Designing an antibody Fv against a DOMON-like domain-containing protein from Sphingomonadaceae

Target sequence: MLRQAQGERTWGLHALVRHPDTPSSKVEGVSVQLLSADASSMMIEFSVRGRSHVLVPEPAAPIRNDGLWKTTCFEAFLQPDHAASYLELNFSPSLAWAAYSFAEYRAGMSDIEPRFAPEIWLSQSDPDLDYLFLSAEFDVADALNGPFRLGLSAVIEEVDGTKSYWALAHPPGAPDFHHPDCFALHIPALGSP

Starting Fv, numbered sequentially along each chain: VH: EVKLQESGGGLVQPGGSMKLSCVASGFDFSSYPMSWVRQSPEKGLEWVAEIRTATRSYATHYAESVKGKFIISRDDSKSRLYLQMNSLRAEDTGIYYCVLDQRFARLFYYWGQGTSVTVSS VL: DIQLTQSPAFMAASPGEKVTITCSVSSSSIFDYLHWYQQKSETSPKPWIYGIFFRASGVPVRFSGSGSGTSYSLTISSMEAEDAATYYCQQYSGSTLTFGGGTKLEIK

Computed backbone of the complex, before any changes:
Amino acid sequence: MLRQAQGERTWGLHALVRHPDTPSSKVEGVSVQLLSADASSMMIEFSVRGRSHVLVPEPAAPIRNDGLWKTTCFEAFLQPDHAASYLELNFSPSLAWAAYSFAEYRAGMSDIEPRFAPEIWLSQSDPDLDYLFLSAEFDVADALNGPFRLGLSAVIEEVDGTKSYWALAHPPGAPDFHHPDCFALHIPALGSP
Amino acid sequence: EVKLQESGGGLVQPGGSMKLSCVASGFDFSSYPMSWVRQSPEKGLEWVAEIRTATRSYATHYAESVKGKFIISRDDSKSRLYLQMNSLRAEDTGIYYCVLDQRFARLFYYWGQGTSVTVSS
Amino acid sequence: DIQLTQSPAFMAASPGEKVTITCSVSSSSIFDYLHWYQQKSETSPKPWIYGIFFRASGVPVRFSGSGSGTSYSLTISSMEAEDAATYYCQQYSGSTLTFGGGTKLEIK
């Protein structure tokens, strides 16, 4: 049984905010929802309204790759309470993924070897609704041992080359998904001691 | 086109065993967790068991009502899902569906036609 | 575990009537997420409304879903004869799933 965190809507559908300095020509919105979480894994789902305009990388082997953010890519950041360190996970519509740890803000990066490779599923709504769905289930390692902050974000490239950056929140300045201001959801400990 | 076809149901005495099979086609079977769901007039729809993919070491999860009695398994090379049912009781009577959880929305999107299991003396 | 209670268990509606059926969750779930299935006699269930408000493929626009927290509804804006069926709600809880008991909807 999951314990309720402050802000009972933490697990509900959350609209991501488009960064004001990036264009959004045809994509009408990006949202995210946590589908499940326990001591072993977390599952999340991103939904994009305006699927017909999104440049969706072709499906490929579900392997680790770097540089996924150079096109349409979905991201999760997990920072345990009282820690400077955090995890970054990238999920591509190509089914490729990446996982990194950082010792502190944008520093001390290393690859994570998760207990299992992130599993990614891609789907879409009925065409008249024009939604793209990407869900991912992933190993969260020690981040789920206690309460943590969660950042959820997306890079959306449109077929016309337009790129926009979406997150739960944005700090001042250029898009910066690593900034702690982006980690706007507070998740309670998922396995009680 | 996704197709799921169950077989192996029928009449069985209480305490008996039965193995259900489901043949899948029209999608990459090995990439998806699979489930069984059953339906009876008394209890309605009831999820029974799930089996994960090779990347999750084929981990399984069971409804409490069948834990220790049923064994879900899969053969990815043949695109087949199985349910071994042991120590059957009257309350296990129902229609058993093979279902595909596409994992978007955590929705059981595709269902087989079902195979009927009757546990009666 | 979560219990899902559908209301009403049975109802009938005339062509053109607005129909609302509800699904109540017995305890607070931190997952604000619910599906509806349609089942006609002698067939398997079909996805109908998913993720609270998304119509599955082929579902007429007269169907809509709403709700949050512990209370969810499926609405038919104008009843048609082909809408007569049993409707089930479903919610996912961890690695297990729970279905509602169903609402049987008939045409008058």

All structures and binding changes here are computed predictions, with no measurement to confirm them.

The first design combines heavy-chain R56F and R103P, and predicted affinity falls sharply. In the starting template, both arginines form salt bridges with target Glu137, and heavy-chain Arg56 forms another with Glu119. Heavy-chain Arg103 also lies against target Met43 and Trp121, with a backbone hydrogen bond to Ser135. The variant cannot be placed reliably, but losing two positive charges beside an acidic patch is a plausible cause.

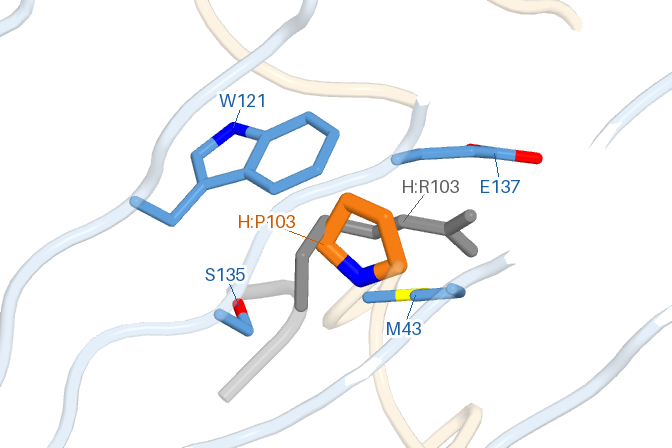
Heavy-chain R103P laid onto the earlier pose near target Met43, Trp121, Ser135 and Glu137, with the old side chain gray, the new one orange and the target blue. Each close-up shows one of several predicted models, with close polar atoms joined by dashes; the description keeps to bonds found in a majority of the models.

Light-chain S28A with F31V is predicted to bind far worse, and the pose is again uncertain. Light-chain Ser28 has no lasting contact to lose, whereas Phe31 rests on target Trp11, Leu34, Leu35 and Ser36. Valine is probably too small to cover that surface, though the pair does not isolate it.

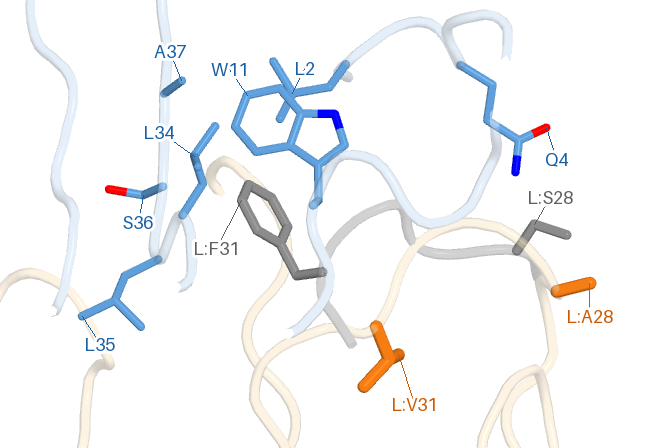
Light-chain F31V and S28A laid onto the earlier pose near target Trp11, Leu34, Leu35 and Ser36.

With heavy-chain R56G and F104L, predicted affinity is much lower and no dependable pose emerges. Glycine removes the side chain that pairs with target Glu119 and Glu137, while leucine replaces a ring that sits against target Ser123 and Phe133. Either could be responsible.

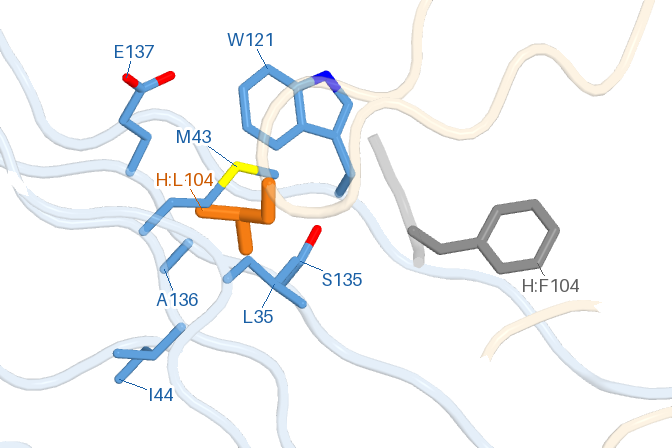
Heavy-chain F104L laid onto the earlier pose, with target Met43, Trp121, Ser135 and Glu137.

Heavy-chain F104I with light-chain I30L is expected to be a stronger binder and becomes the template. Heavy-chain Ile104 keeps the contacts with target Ser123 and Phe133 and adds Trp121, so its compact, branched shape may suit this site. Light-chain Leu30 lets go of target Leu2, Gln4 and Trp11. The pose shifts, bringing light-chain Phe31 against target Ala37 but breaking the light-chain Tyr33 hydrogen bond to target Glu45 and the light-chain Arg55 salt bridge to target Asp128.

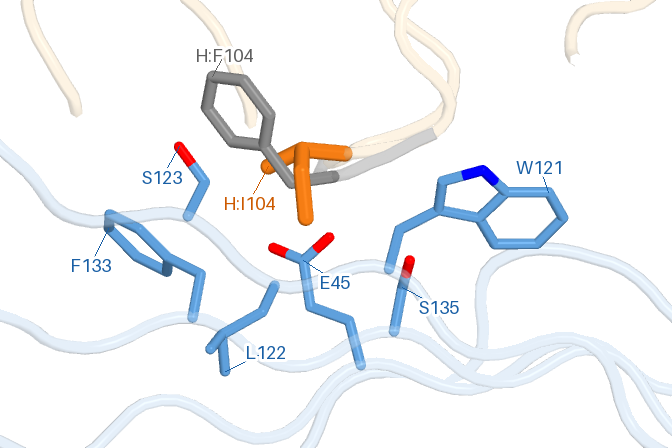
Heavy-chain F104I with target Trp121, Leu122, Ser123 and Phe133.

Next come heavy-chain I104F and light-chain L30M, for which predicted affinity falls. The restored phenylalanine reaches only target Phe133, giving up Trp121 and Ser123, and the methionine just grazes target Arg9 and Trp11. This fits a preference for isoleucine at heavy-chain 104 without proving it.

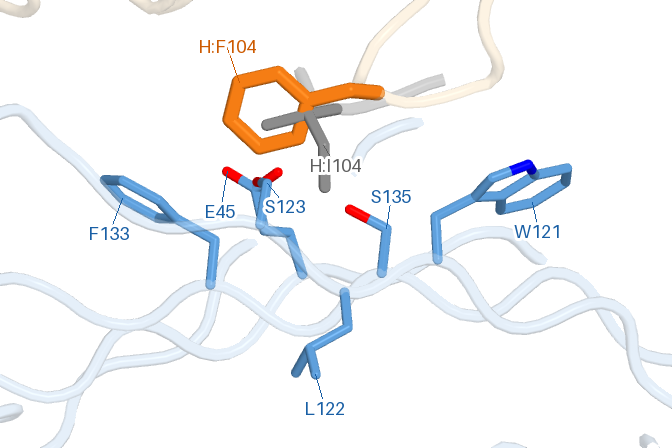
Heavy-chain I104F with target Trp121, Ser123 and Phe133.

Predicted affinity rises with heavy-chain T55I and light-chain Y33V, and both enter the template. Where threonine only brushes target Phe116 and Glu119, isoleucine settles against Ala117 and Glu119, while neighboring heavy-chain Arg56 loses its contact and salt bridge with Glu119. Light-chain Val33 keeps target Gln33 but no longer reaches Leu35. Closer packing at heavy-chain 55 may outweigh these losses, but the credit belongs to the pair.

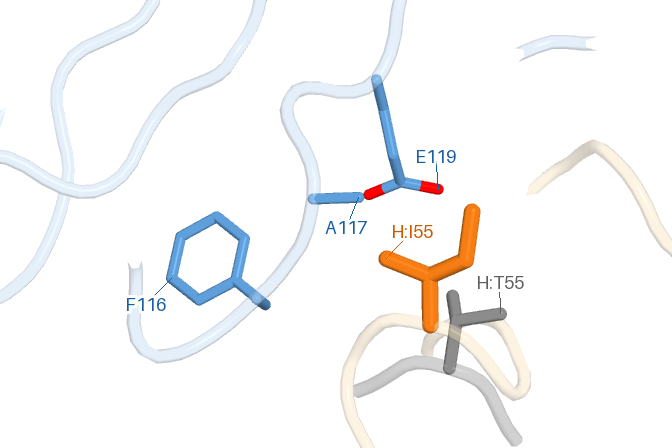
Heavy-chain T55I with target Phe116, Ala117 and Glu119.

Heavy-chain R56Y with light-chain F53L is predicted to bind worse. Tyrosine trades the target Phe116 contact and Glu137 salt bridge for contacts with Glu119 and Trp121 and a hydrogen bond to the Ile120 backbone. Light-chain Leu53 loses the phenylalanine's contact with target Thr10. In the shifted pose, heavy-chain Pro33, Arg52 and Thr53 meet target Trp121 in place of heavy-chain Ser31 and Tyr32, and Thr53 loses its hydrogen bond to target Glu119. All three replacements for heavy-chain Arg56 remove its charge and accompany predicted losses, although each has a partner substitution.

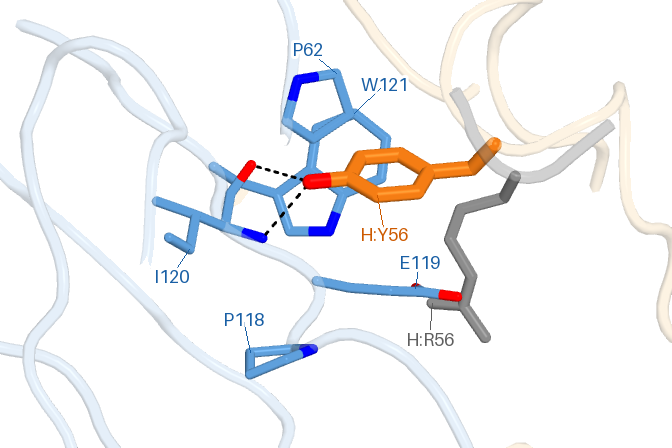
Heavy-chain R56Y, with the old binder laid onto the new pose, near target Glu119, Ile120 and Trp121.

Light-chain L30I alone is predicted to be harmless but no help, so leucine stays. Isoleucine rests on target Trp11, where leucine only skims Trp11, Gly12, Leu34, Ile187 and Pro188. Since the two are interchangeable here, the earlier gain from F104I with I30L more likely comes from the heavy chain.

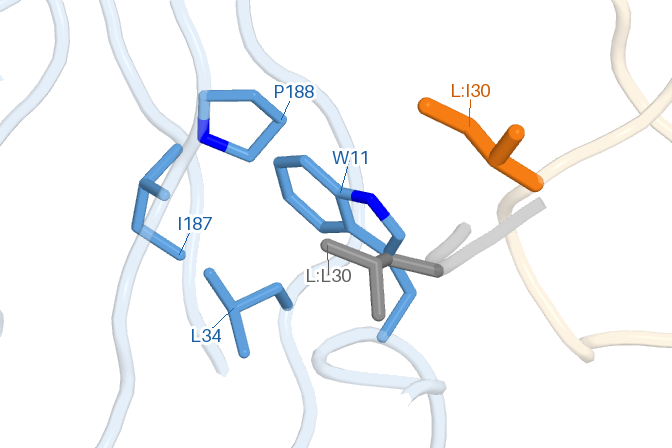
Light-chain L30I with target Trp11, Leu34, Ile187 and Pro188.

For heavy-chain A105R with light-chain D32S, predicted affinity is lower. Arginine keeps alanine's backbone hydrogen bond to target Glu45, adds packing and a salt bridge there, and hydrogen-bonds to Gln33. Light-chain Ser32 forms a backbone-to-backbone hydrogen bond with target Leu34, where aspartate only brushes Trp11 and Gly12. Light-chain Phe31 gains target Ile187, while light-chain Val33 loses target Gln33. These mostly favorable-looking changes do not explain the result.

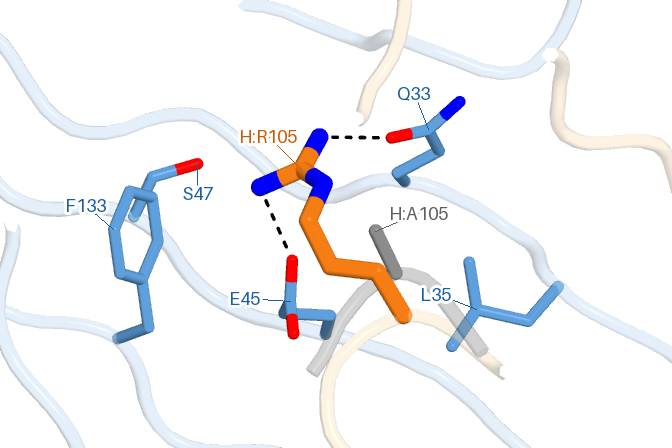
Heavy-chain A105R with target Gln33, Glu45, Ser47 and Phe133.

Heavy-chain I55Q leaves predicted affinity about level, and the template keeps isoleucine. Glutamine still lies against target Glu119 and hydrogen-bonds to the Ala117 backbone. Heavy-chain Arg56 regains its salt bridge to target Glu119 and light-chain Gly51 gains a backbone hydrogen bond to target Gln33, but heavy-chain Ser31 and Thr53 lose their hydrogen bonds. Position 55 evidently need not be hydrophobic.

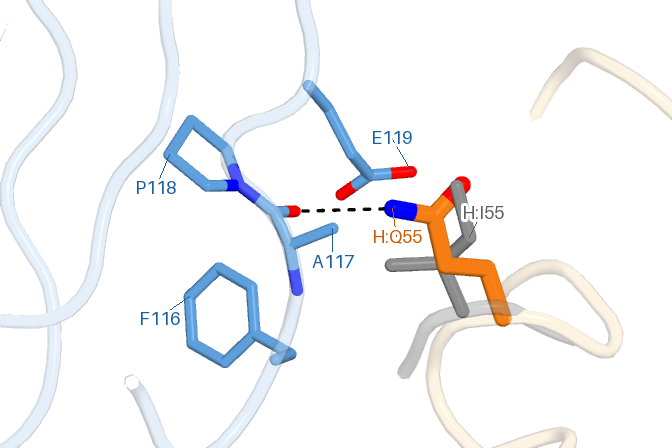
Heavy-chain I55Q with target Phe116, Ala117 and Glu119.

Heavy-chain S31L with I104L is expected to be a much weaker binder. Heavy-chain Leu31 only grazes target Trp121, losing the backbone hydrogen bond made with serine, and heavy-chain Arg106 leaves target Leu35. Yet heavy-chain Leu104 touches target Trp121, Ser123 and Phe133, and heavy-chain Arg56 recovers target Glu119, so the contacts hardly account for so large a drop.

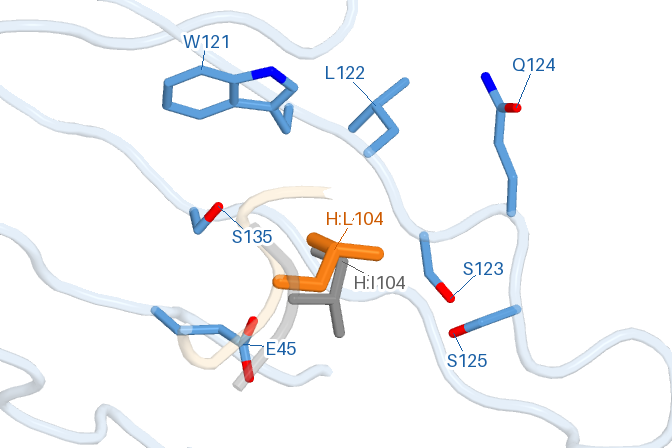
Heavy-chain I104L with target Trp121, Leu122, Ser123 and Ser135.

On its own, heavy-chain A105Y is predicted to be helpful and joins the template. Tyrosine retains the backbone hydrogen bond to target Glu45, lays its ring against Glu45 and Phe133, and hydrogen-bonds to Ser47. A ring with a polar tip appears to suit this mixed surface, which alanine is too short to cover. As the pose shifts, light-chain Leu30 meets target Leu2, light-chain Phe31 moves from target Ala37 to Trp11, and light-chain Asp32 pairs with target Arg9. Heavy-chain Arg106 loses target Leu35, and light-chain Val33 loses target Gln33.

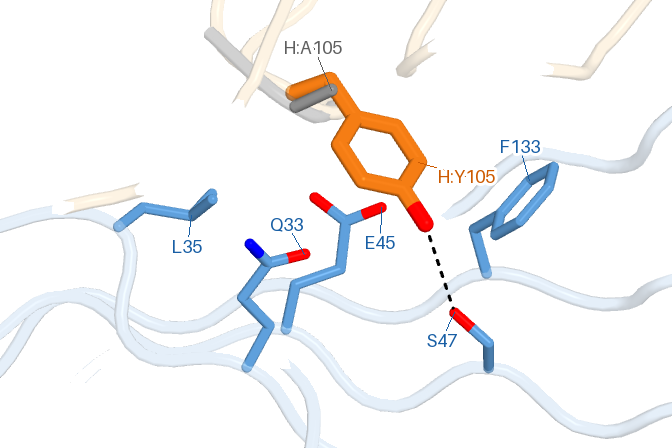
Heavy-chain A105Y with target Gln33, Glu45, Ser47 and Phe133.

With light-chain F54I, predicted affinity falls steeply, and the complex can no longer be modelled with confidence. The template's phenylalanine lies against target Tyr131 and Phe133. As this is the only substitution, the position clearly matters, probably because a flat ring fits those two aromatics better than a branched chain does.

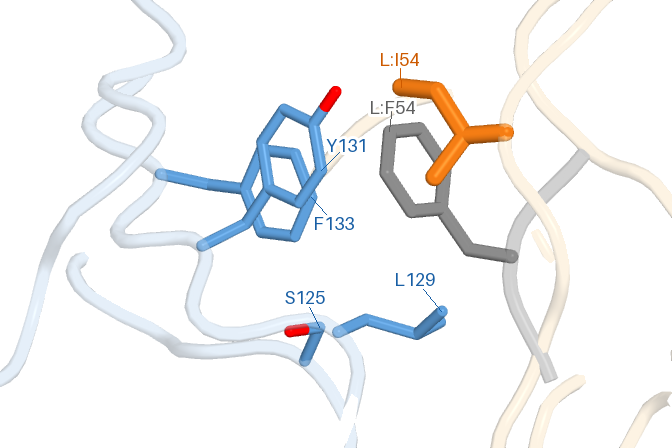
Light-chain F54I with target Leu129, Tyr131 and Phe133.

Heavy-chain R106V with light-chain S27F makes little difference to predicted affinity and is not carried forward. Valine touches target Met43 as arginine does, suggesting that charge is dispensable there, and neither residue at light-chain 27 holds a contact. Elsewhere, gains at target Gln33 and Ala37 seem to offset losses at Trp121, Asp128 and Leu35.

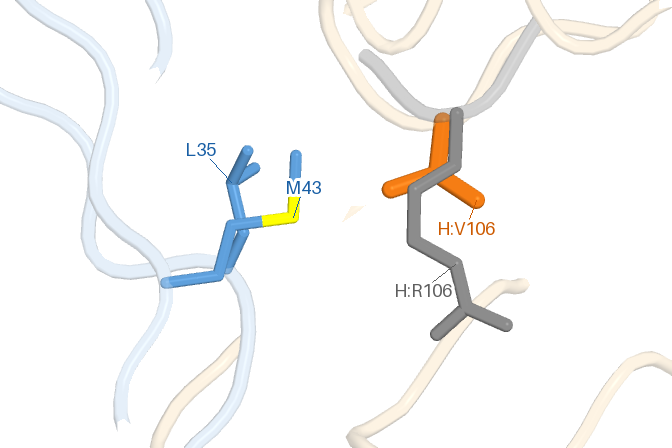
Heavy-chain R106V with target Leu35 and Met43.

Light-chain L30A with Y50H is predicted to bind far worse. Alanine touches target Gln4 instead of leucine's Leu2 and Trp11, while histidine keeps the tyrosine's contact with target Phe133. The pose shifts: heavy-chain Pro33 and Asp101 replace Ser31 and Tyr32 at target Trp121, heavy-chain Arg103 leaves target Met43, and heavy-chain Arg56 regains its salt bridge to target Glu119. Either smaller side chain might unsettle the fit.

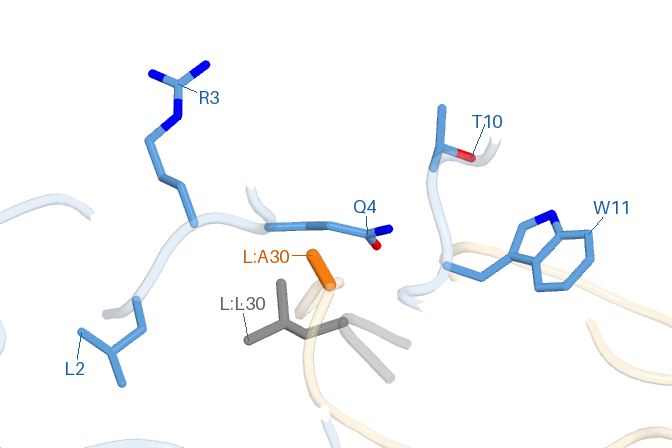
Light-chain L30A with target Leu2, Gln4 and Trp11.

Heavy-chain I104T with light-chain D32E is predicted to be harmful. Threonine keeps isoleucine's contacts with target Trp121, Leu122, Ser123 and Phe133, adding a hydrogen bond to Ser123. Glutamate gives up the salt bridge to target Arg9 for contact with Trp11 and a hydrogen bond to the Gly12 backbone. Light-chain Leu30 also loses target Leu2, and light-chain Tyr92 loses its hydrogen bond to the target Leu35 backbone. The cost could lie in the broken salt bridge or in placing a polar group between aromatics.

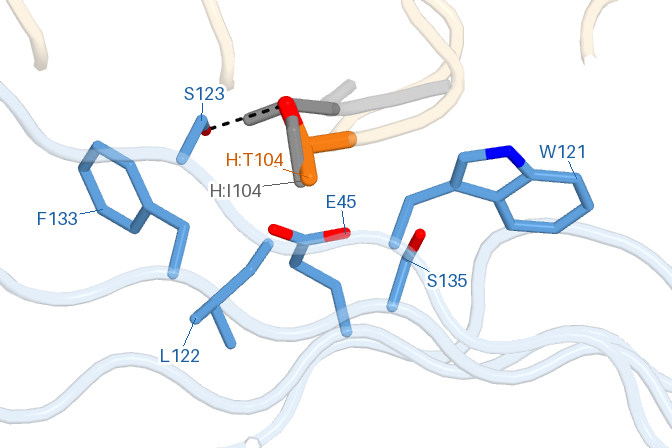
Heavy-chain I104T with target Trp121, Leu122, Ser123 and Phe133.

Light-chain F31L is expected to be a far weaker binder. Phenylalanine spans target Trp11, Leu34, Leu35 and Ser36, with a backbone hydrogen bond to Gln33, and leucine retains only Leu35. Heavy-chain Ser31 and Tyr32 also lose target Trp121, and heavy-chain Ile55 loses target Phe116. Together with the earlier valine, this suggests that the broad ring steadies the whole interface.

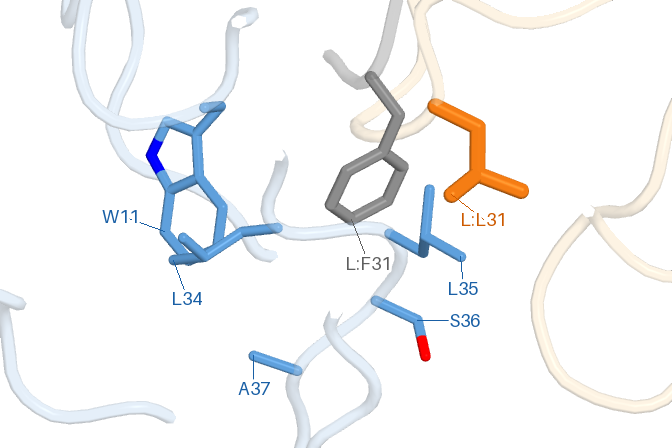
Light-chain F31L with target Trp11, Leu34, Leu35 and Ser36.

The best design overall carries heavy-chain T55I, F104I and A105Y with light-chain I30L and Y33V. It has a confidently modelled interface and is predicted to bind far better than the starting Fv.

Final sequence: VH: EVKLQESGGGLVQPGGSMKLSCVASGFDFSSYPMSWVRQSPEKGLEWVAEIRTAIRSYATHYAESVKGKFIISRDDSKSRLYLQMNSLRAEDTGIYYCVLDQRIYRLFYYWGQGTSVTVSS VL: DIQLTQSPAFMAASPGEKVTITCSVSSSSLFDVLHWYQQKSETSPKPWIYGIFFRASGVPVRFSGSGSGTSYSLTISSMEAEDAATYYCQQYSGSTLTFGGGTKLEIK

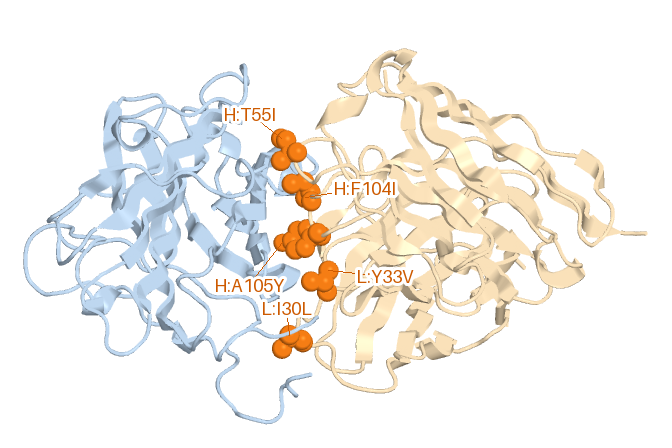
The final complex, with the target pale blue, the binder pale orange and side chains that differ from the start as orange spheres.

The predictions favor aromatic side chains at three positions, each supported by a single substitution: light-chain Phe31 across target Trp11 and Leu34 to Ser36, light-chain Phe54 against target Tyr131 and Phe133, and heavy-chain Tyr105 over target Glu45, Ser47 and Phe133. With less certainty, since the evidence comes from pairs, they favor isoleucine at heavy-chain 104 between target Trp121 and Phe133, and aspartate at light-chain 32 facing target Arg9. The acidic patch of target Glu119 and Glu137 appears to want positive charge, supplied by heavy-chain Arg56 and Arg103 alongside the untested Arg52.

There is more latitude at heavy-chain 55 (isoleucine or glutamine), heavy-chain 106 (arginine or valine) and light-chain 30 (leucine or isoleucine). The predictions argue against swapping light-chain Phe31 or Phe54 for aliphatic residues, removing the arginines at the acidic patch, or assuming that an extra hydrogen bond or salt bridge makes a better design.